Mutating a minibinder against a Suppressor of fused-like protein

The target is a Suppressor of fused-like domain-containing protein from Bacillaceae.

Target sequence: MKLNDLLKENKIVAFGFPAVRELVRYDNKESDNIIIISTLAPSLLVGYGVNEYYGLELPRDKTFNTGLDIIKADINVFKYRLTALEIYPWEMKNDFVIASRHIGTVEILKSEFSFLQNVPVFERVEAEDIKGKHVYGTLPHRLIIECDLYTAVTIKGFDNAKDGDLMGKELKERIQISENPIMLEMIE

Starting binder: SEKRKFLESNPIVLAMVKKLIALKRAGYDPSKYMDGYDYDVPISKIEVDEPTDEEYDDFFDEFF

Every structure and outcome here comes from a computed prediction of the interface, not from a laboratory measurement.

Trial 1. What happens on changing binder methionine 16 to glutamine and methionine 34 to lysine? Met16 sits against target Val13, Phe15, Tyr48 and Val50, while Met34 touches Phe15 and pairs backbones with Gly16.

Result: Predicted binding is weaker, and the starting design remains the current lead. The variant cannot be placed reliably, but polar side chains probably suit this greasy patch poorly.

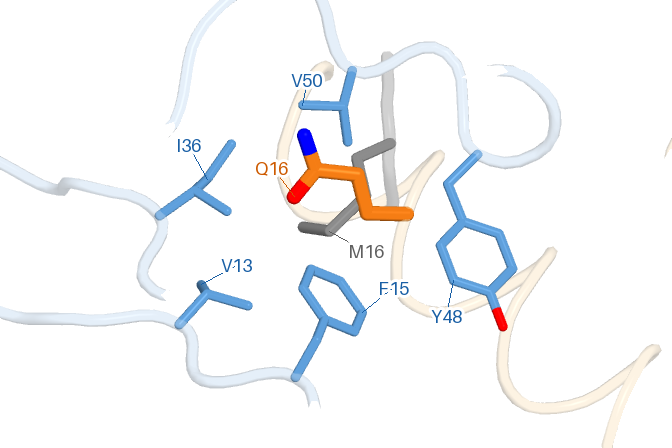
Methionine 16 (gray) to glutamine (orange), with target Val13, Phe15, Tyr48 and Val50 in blue. Here and below, any dashes link polar atoms that lie close in one sampled model; the text goes by what most predictions agree on, which may be fewer bonds.

Trial 2. What about serine 9 to lysine with aspartate 35 to glutamate? Ser9, in helix 1, has no lasting target contact; Asp35, in helix 3, forms a salt bridge with target Arg21.

Result: The calculation strongly favors the pair, which is carried forward. Glu35 keeps the bridge and also reaches target Gly16 and Pro18, while Lys9 grazes Asp32. Longer reach or charge attraction could contribute.

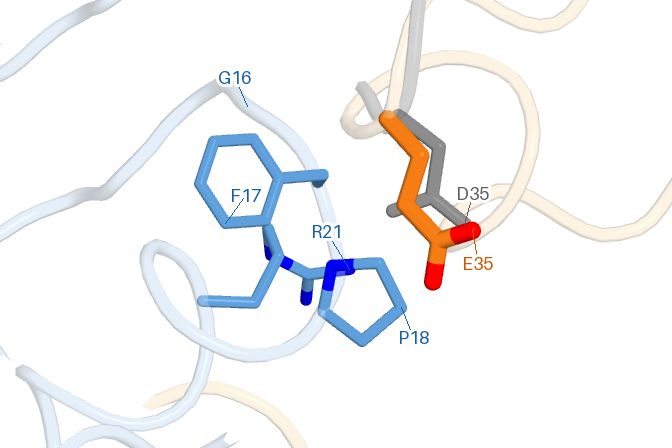
Aspartate 35 to glutamate, beside target Gly16, Pro18 and Arg21.

Trial 3. How does valine 13 to threonine fare? This helix 2 residue rests on target Ile34 and Ile36.

Result: It is inferior by the score and is dropped. Threonine touches both isoleucines and the target's own Val13, so the likely cost is a hydroxyl among hydrocarbon side chains.

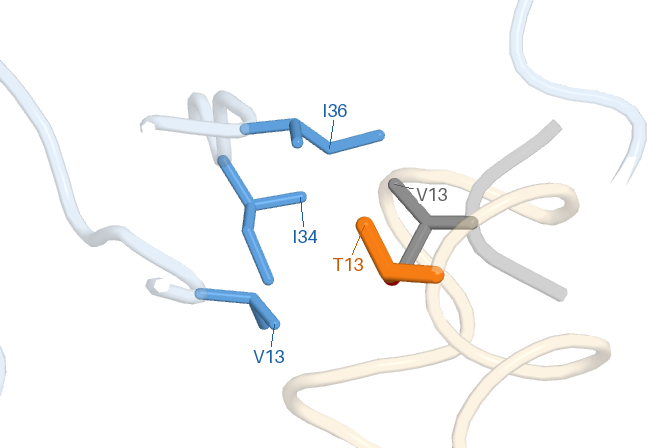
Binder valine 13 to threonine, with target Val13, Ile34 and Ile36.

Trial 4. What does leucine 20 to phenylalanine do? Leu20, in helix 2, leans on target Tyr48.

Result: Predicted binding is about the same, so leucine stays. The ring adds contact with target Phe15, to no evident benefit.

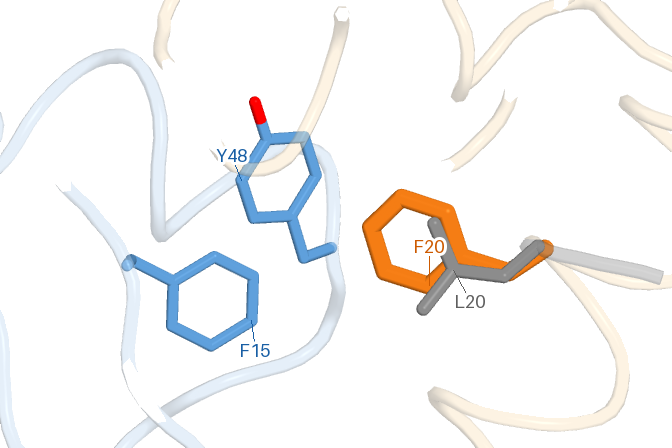
Leucine 20 to phenylalanine, near target Phe15 and Tyr48.

Trial 5. What follows from lysine 19 to leucine, aspartate 38 to tyrosine and aspartate 40 to asparagine? Lys19 hydrogen-bonds to the backbone of target Gly47. Both loop aspartates meet target Lys156, Asp40 through a salt bridge.

Result: The set is computed to be highly unfavorable. Leu19 shifts to target Tyr48, Tyr38 has no regular partner, and Asn40 only brushes Lys156 and Gln176. Losing the hydrogen bond and bridge may be responsible.

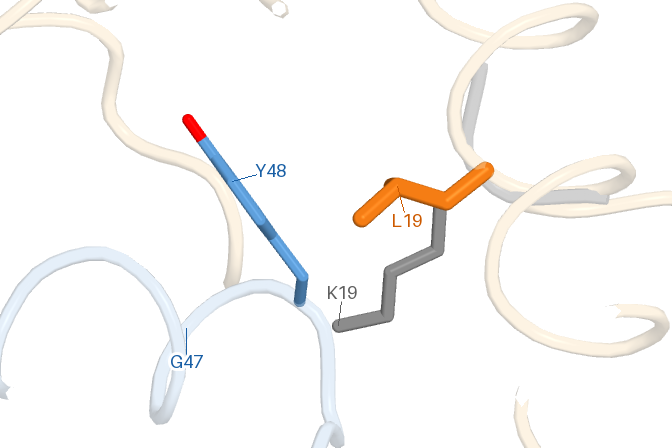
Lysine 19 to leucine, with target Gly47 and Tyr48.

Trial 6. And aspartate 38 to tyrosine alone, where the aspartate lies against target Lys156?

Result: The calculation is indifferent, and the current lead stands. Tyr38 loses that contact, which seems dispensable. Trial 5's penalty therefore probably involves position 19, position 40 or both.

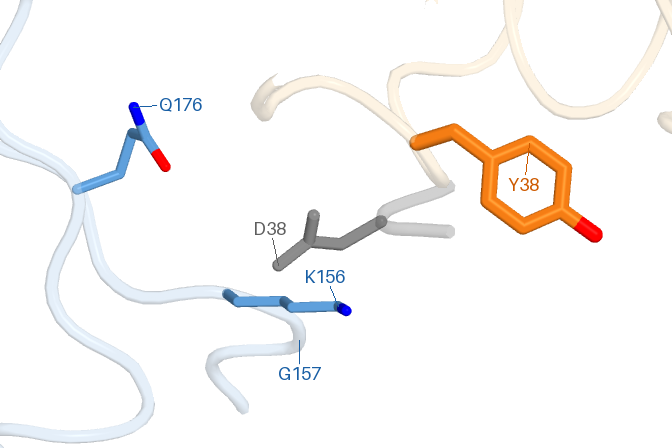
Aspartate 38 to tyrosine, near target Lys156, Gly157 and Gln176.

Trial 7. What comes of isoleucine 12 to serine? Ile12, in helix 2, only skims target Ile36, Gly49, Val50 and Asn51.

Result: Predicted binding is stronger, and serine joins the current lead. It nestles against target Val50 and hydrogen-bonds to the backbone of Asn51 and Glu52. Binder Met16 also gains a backbone hydrogen bond with target Tyr48, suggesting that the smaller residue lets the helix settle closer.

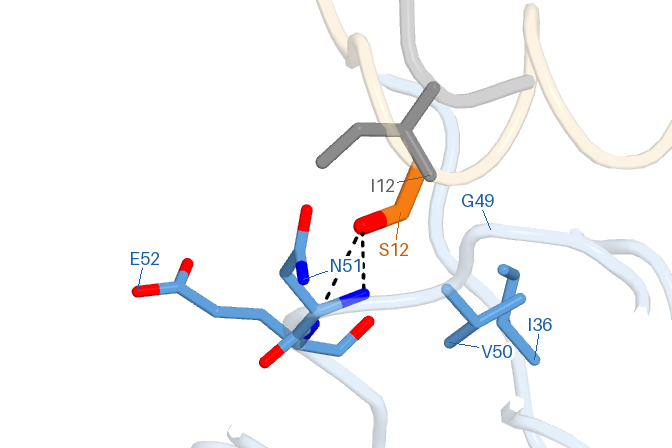
Isoleucine 12 to serine, beside target Val50, Asn51 and Glu52.

Trial 8. How do phenylalanine 6 to lysine, serine 31 to alanine and glutamate 35 to aspartate fare together? Phe6 contacts target Lys11, Asp32 and Ile34. Ser31 grazes target Arg21, while Glu35 bridges to it and touches Gly16 and Pro18.

Result: The trio is superior by the score and is kept. Lys6 and Ala31 make only glancing contact, and Asp35 retains the bridge. Binder Phe60 and Phe64 now reach target Lys11, which may help, but no single mutation can be credited.

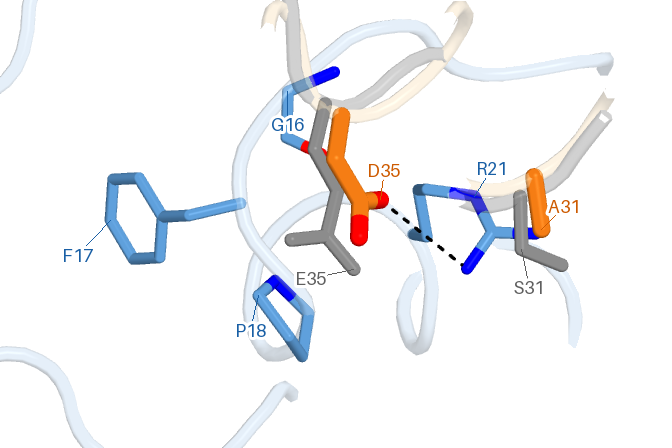
Glutamate 35 to aspartate and serine 31 to alanine, near target Gly16, Pro18 and Arg21.

Trial 9. What about lysine 6 to tryptophan with aspartate 35 to serine? Lys6 brushes target Asp32 and Ile34, and Asp35 pairs with Arg21.

Result: Predicted binding is much weaker. Trp6 covers target Lys11, Asp32 and Ile34, and Ser35 hydrogen-bonds to Gly16 and Arg21. The salt bridge is gone, however, as are binder Ser12's hydrogen bonds, and either loss could matter.

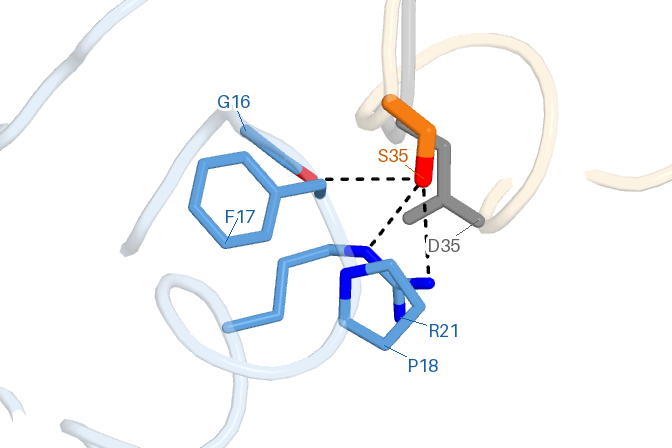
Aspartate 35 to serine, with target Gly16 and Arg21.

Trial 10. How does isoleucine 43 to leucine compare? This loop residue sits on target Gly47 and Tyr48.

Result: The two are roughly level by the score, so isoleucine remains. Leucine, similar in size and chemistry, touches the same residues.

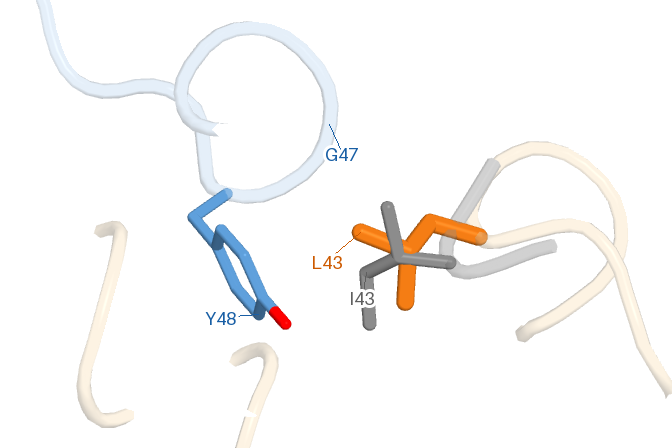
Isoleucine 43 to leucine, against target Gly47 and Tyr48.

Trial 11. What do methionine 34 to tyrosine and aspartate 38 to tyrosine do together? Met34 engages target Phe15 and Gly16, and Asp38 touches Lys156.

Result: The calculation heavily disfavors them. Tyr34 trades its partners for target Arg21, and Tyr38 makes no stable contact. Since Tyr38 alone made little difference earlier, position 34 is the likelier cause.

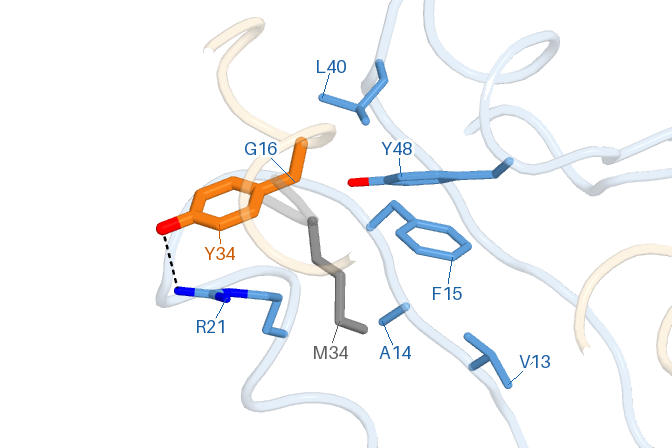
Methionine 34 to tyrosine, among target Phe15, Gly16 and Arg21.

Trial 12. What is the effect of aspartate 38 to asparagine, which removes a charge beside target Lys156?

Result: Predicted binding hardly changes, and the mutation is not kept. Asn38 just skims target Lys156 and Gln176, again suggesting that this position contributes little.

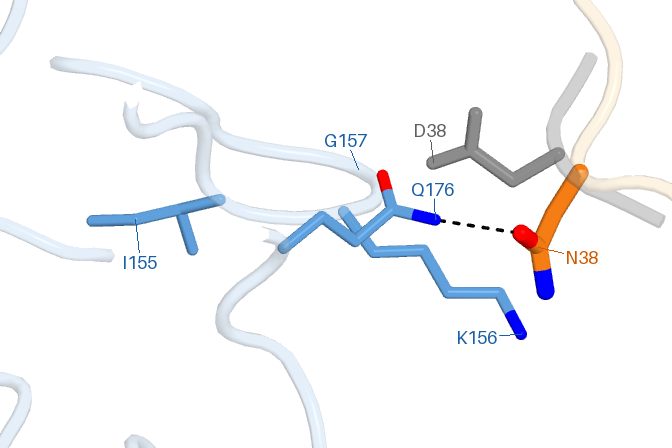
Aspartate 38 to asparagine, near target Lys156 and Gln176.

Trial 13. What about lysine 9 to arginine, valine 13 to tryptophan and tyrosine 33 to methionine? Lys9 now forms a salt bridge with target Asp32. Binder Val13 rests on target Ile34 and Ile36, and Tyr33 grazes Leu40 and Tyr48.

Result: This variant is far inferior by the score. Trp13 adds target Val13 and Met33 engages Tyr48, but Arg9 loses the bridge. Tryptophan's bulk may displace neighboring binder Ser12, which also loses contacts, though the mutations are not separated.

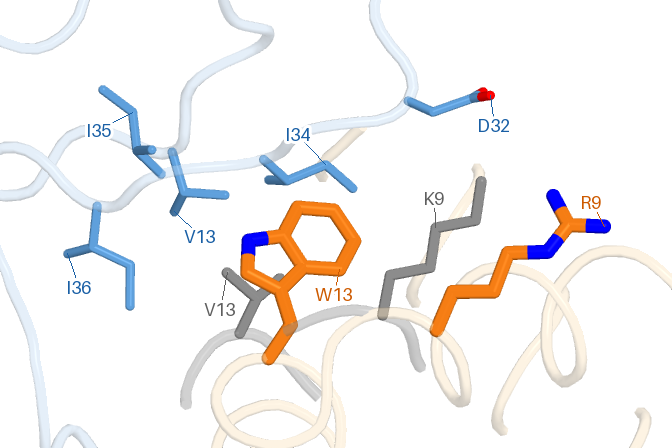
Binder valine 13 to tryptophan and lysine 9 to arginine, with target Val13, Asp32, Ile34 and Ile36.

Trial 14. How does methionine 34 to tyrosine fare alone? Met34 lies on target Phe15 and shares a backbone hydrogen bond with Gly16.

Result: Predicted binding is far weaker. Tyrosine keeps both interactions, so the local contacts do not explain the drop. Its rigid ring may shift the binder, since the bridge from Lys9 to target Asp32 disappears.

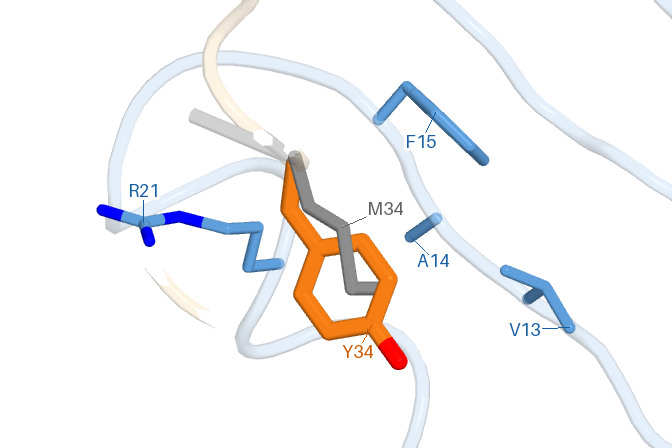
Methionine 34 to tyrosine, beside target Val13, Ala14, Phe15 and Arg21.

Trial 15. What follows from lysine 9 to asparagine, phenylalanine 63 to tryptophan and phenylalanine 64 to aspartate? Lys9 pairs with target Asp32. Phe63 skims target Ile12, Val13, Arg21 and Val24, while Phe64 lies against Lys11, Val13 and Ile34.

Result: The combination is computed to be very unfavorable. Trp63 takes over Phe64's partners, but Asp64 scarcely reaches the target and Asn9 disengages. The lost bridge and terminal ring are both plausible causes.

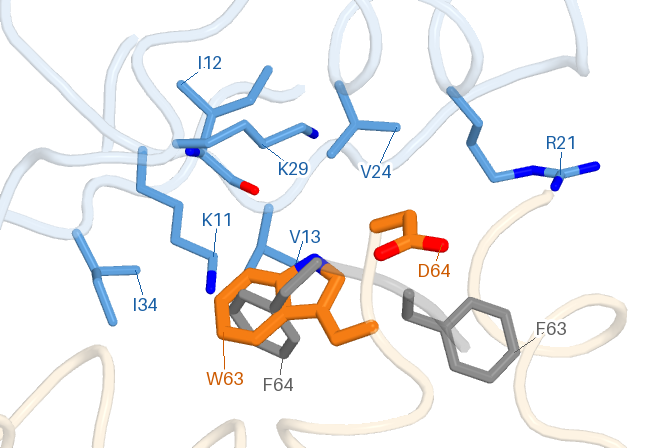
Phenylalanine 63 to tryptophan and phenylalanine 64 to aspartate, near target Lys11, Ile12, Val13 and Ile34.

Trial 16. What comes of tyrosine 33 to isoleucine, methionine 34 to leucine and phenylalanine 60 to aspartate? Tyr33 brushes target Leu40 and Tyr48, Met34 meets Phe15 and Gly16, and Phe60, in helix 4, leans on Lys11.

Result: The set is strongly disfavored by the calculation. Ile33 engages target Tyr48, Leu34 keeps methionine's partners and adds Arg21, and Asp60 bridges to Lys11. Helix 2 loses some contacts along target Tyr48 to Val50, which may outweigh those gains.

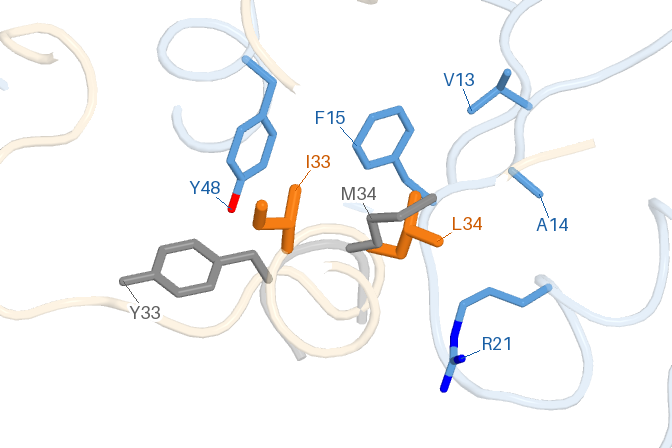
Methionine 34 to leucine and tyrosine 33 to isoleucine, with target Phe15, Arg21 and Tyr48.

The best design overall comes from trial 8, with a confidently modelled interface and much stronger predicted binding than the start. It carries Lys6, Lys9, Ser12 and Ala31, with position 35 back at aspartate.

Final binder: SEKRKKLEKNPSVLAMVKKLIALKRAGYDPAKYMDGYDYDVPISKIEVDEPTDEEYDDFFDEFF

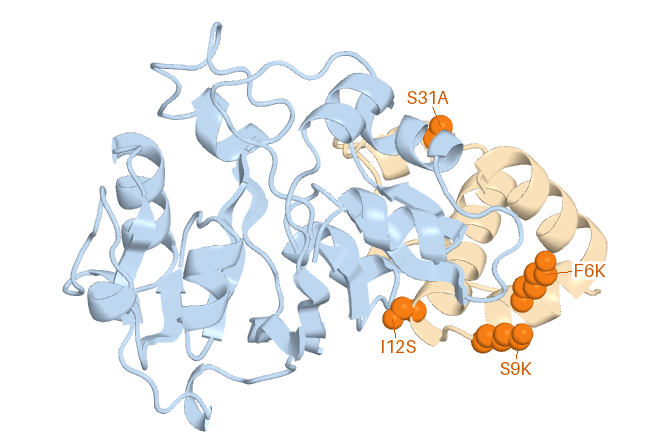
The final complex, with the target pale blue, the binder pale orange and side chains that differ from the start as orange spheres.

The predictions favor a binder that covers the target's hydrophobic surface with nonpolar side chains: Val13 on target Ile34 and Ile36, Met16 on Phe15 and Tyr48, Met34 on Phe15, and isoleucine or leucine at 43 on Tyr48. Phe60 and Phe64 may help near target Lys11, though neither is tested alone.

Around that core, they favor a small hydrogen-bonding residue at 12 facing the target's backbone, and they appear to favor an acidic residue at 35 for target Arg21 and lysine at 9 for Asp32. Positions 20 and 38 tolerate the substitutions tried. The clearest things to avoid are threonine at 13 and tyrosine at 34. Combined mutations also caution against bulk at 13, polar replacements for both methionines, and giving up Lys19 and Asp40 together.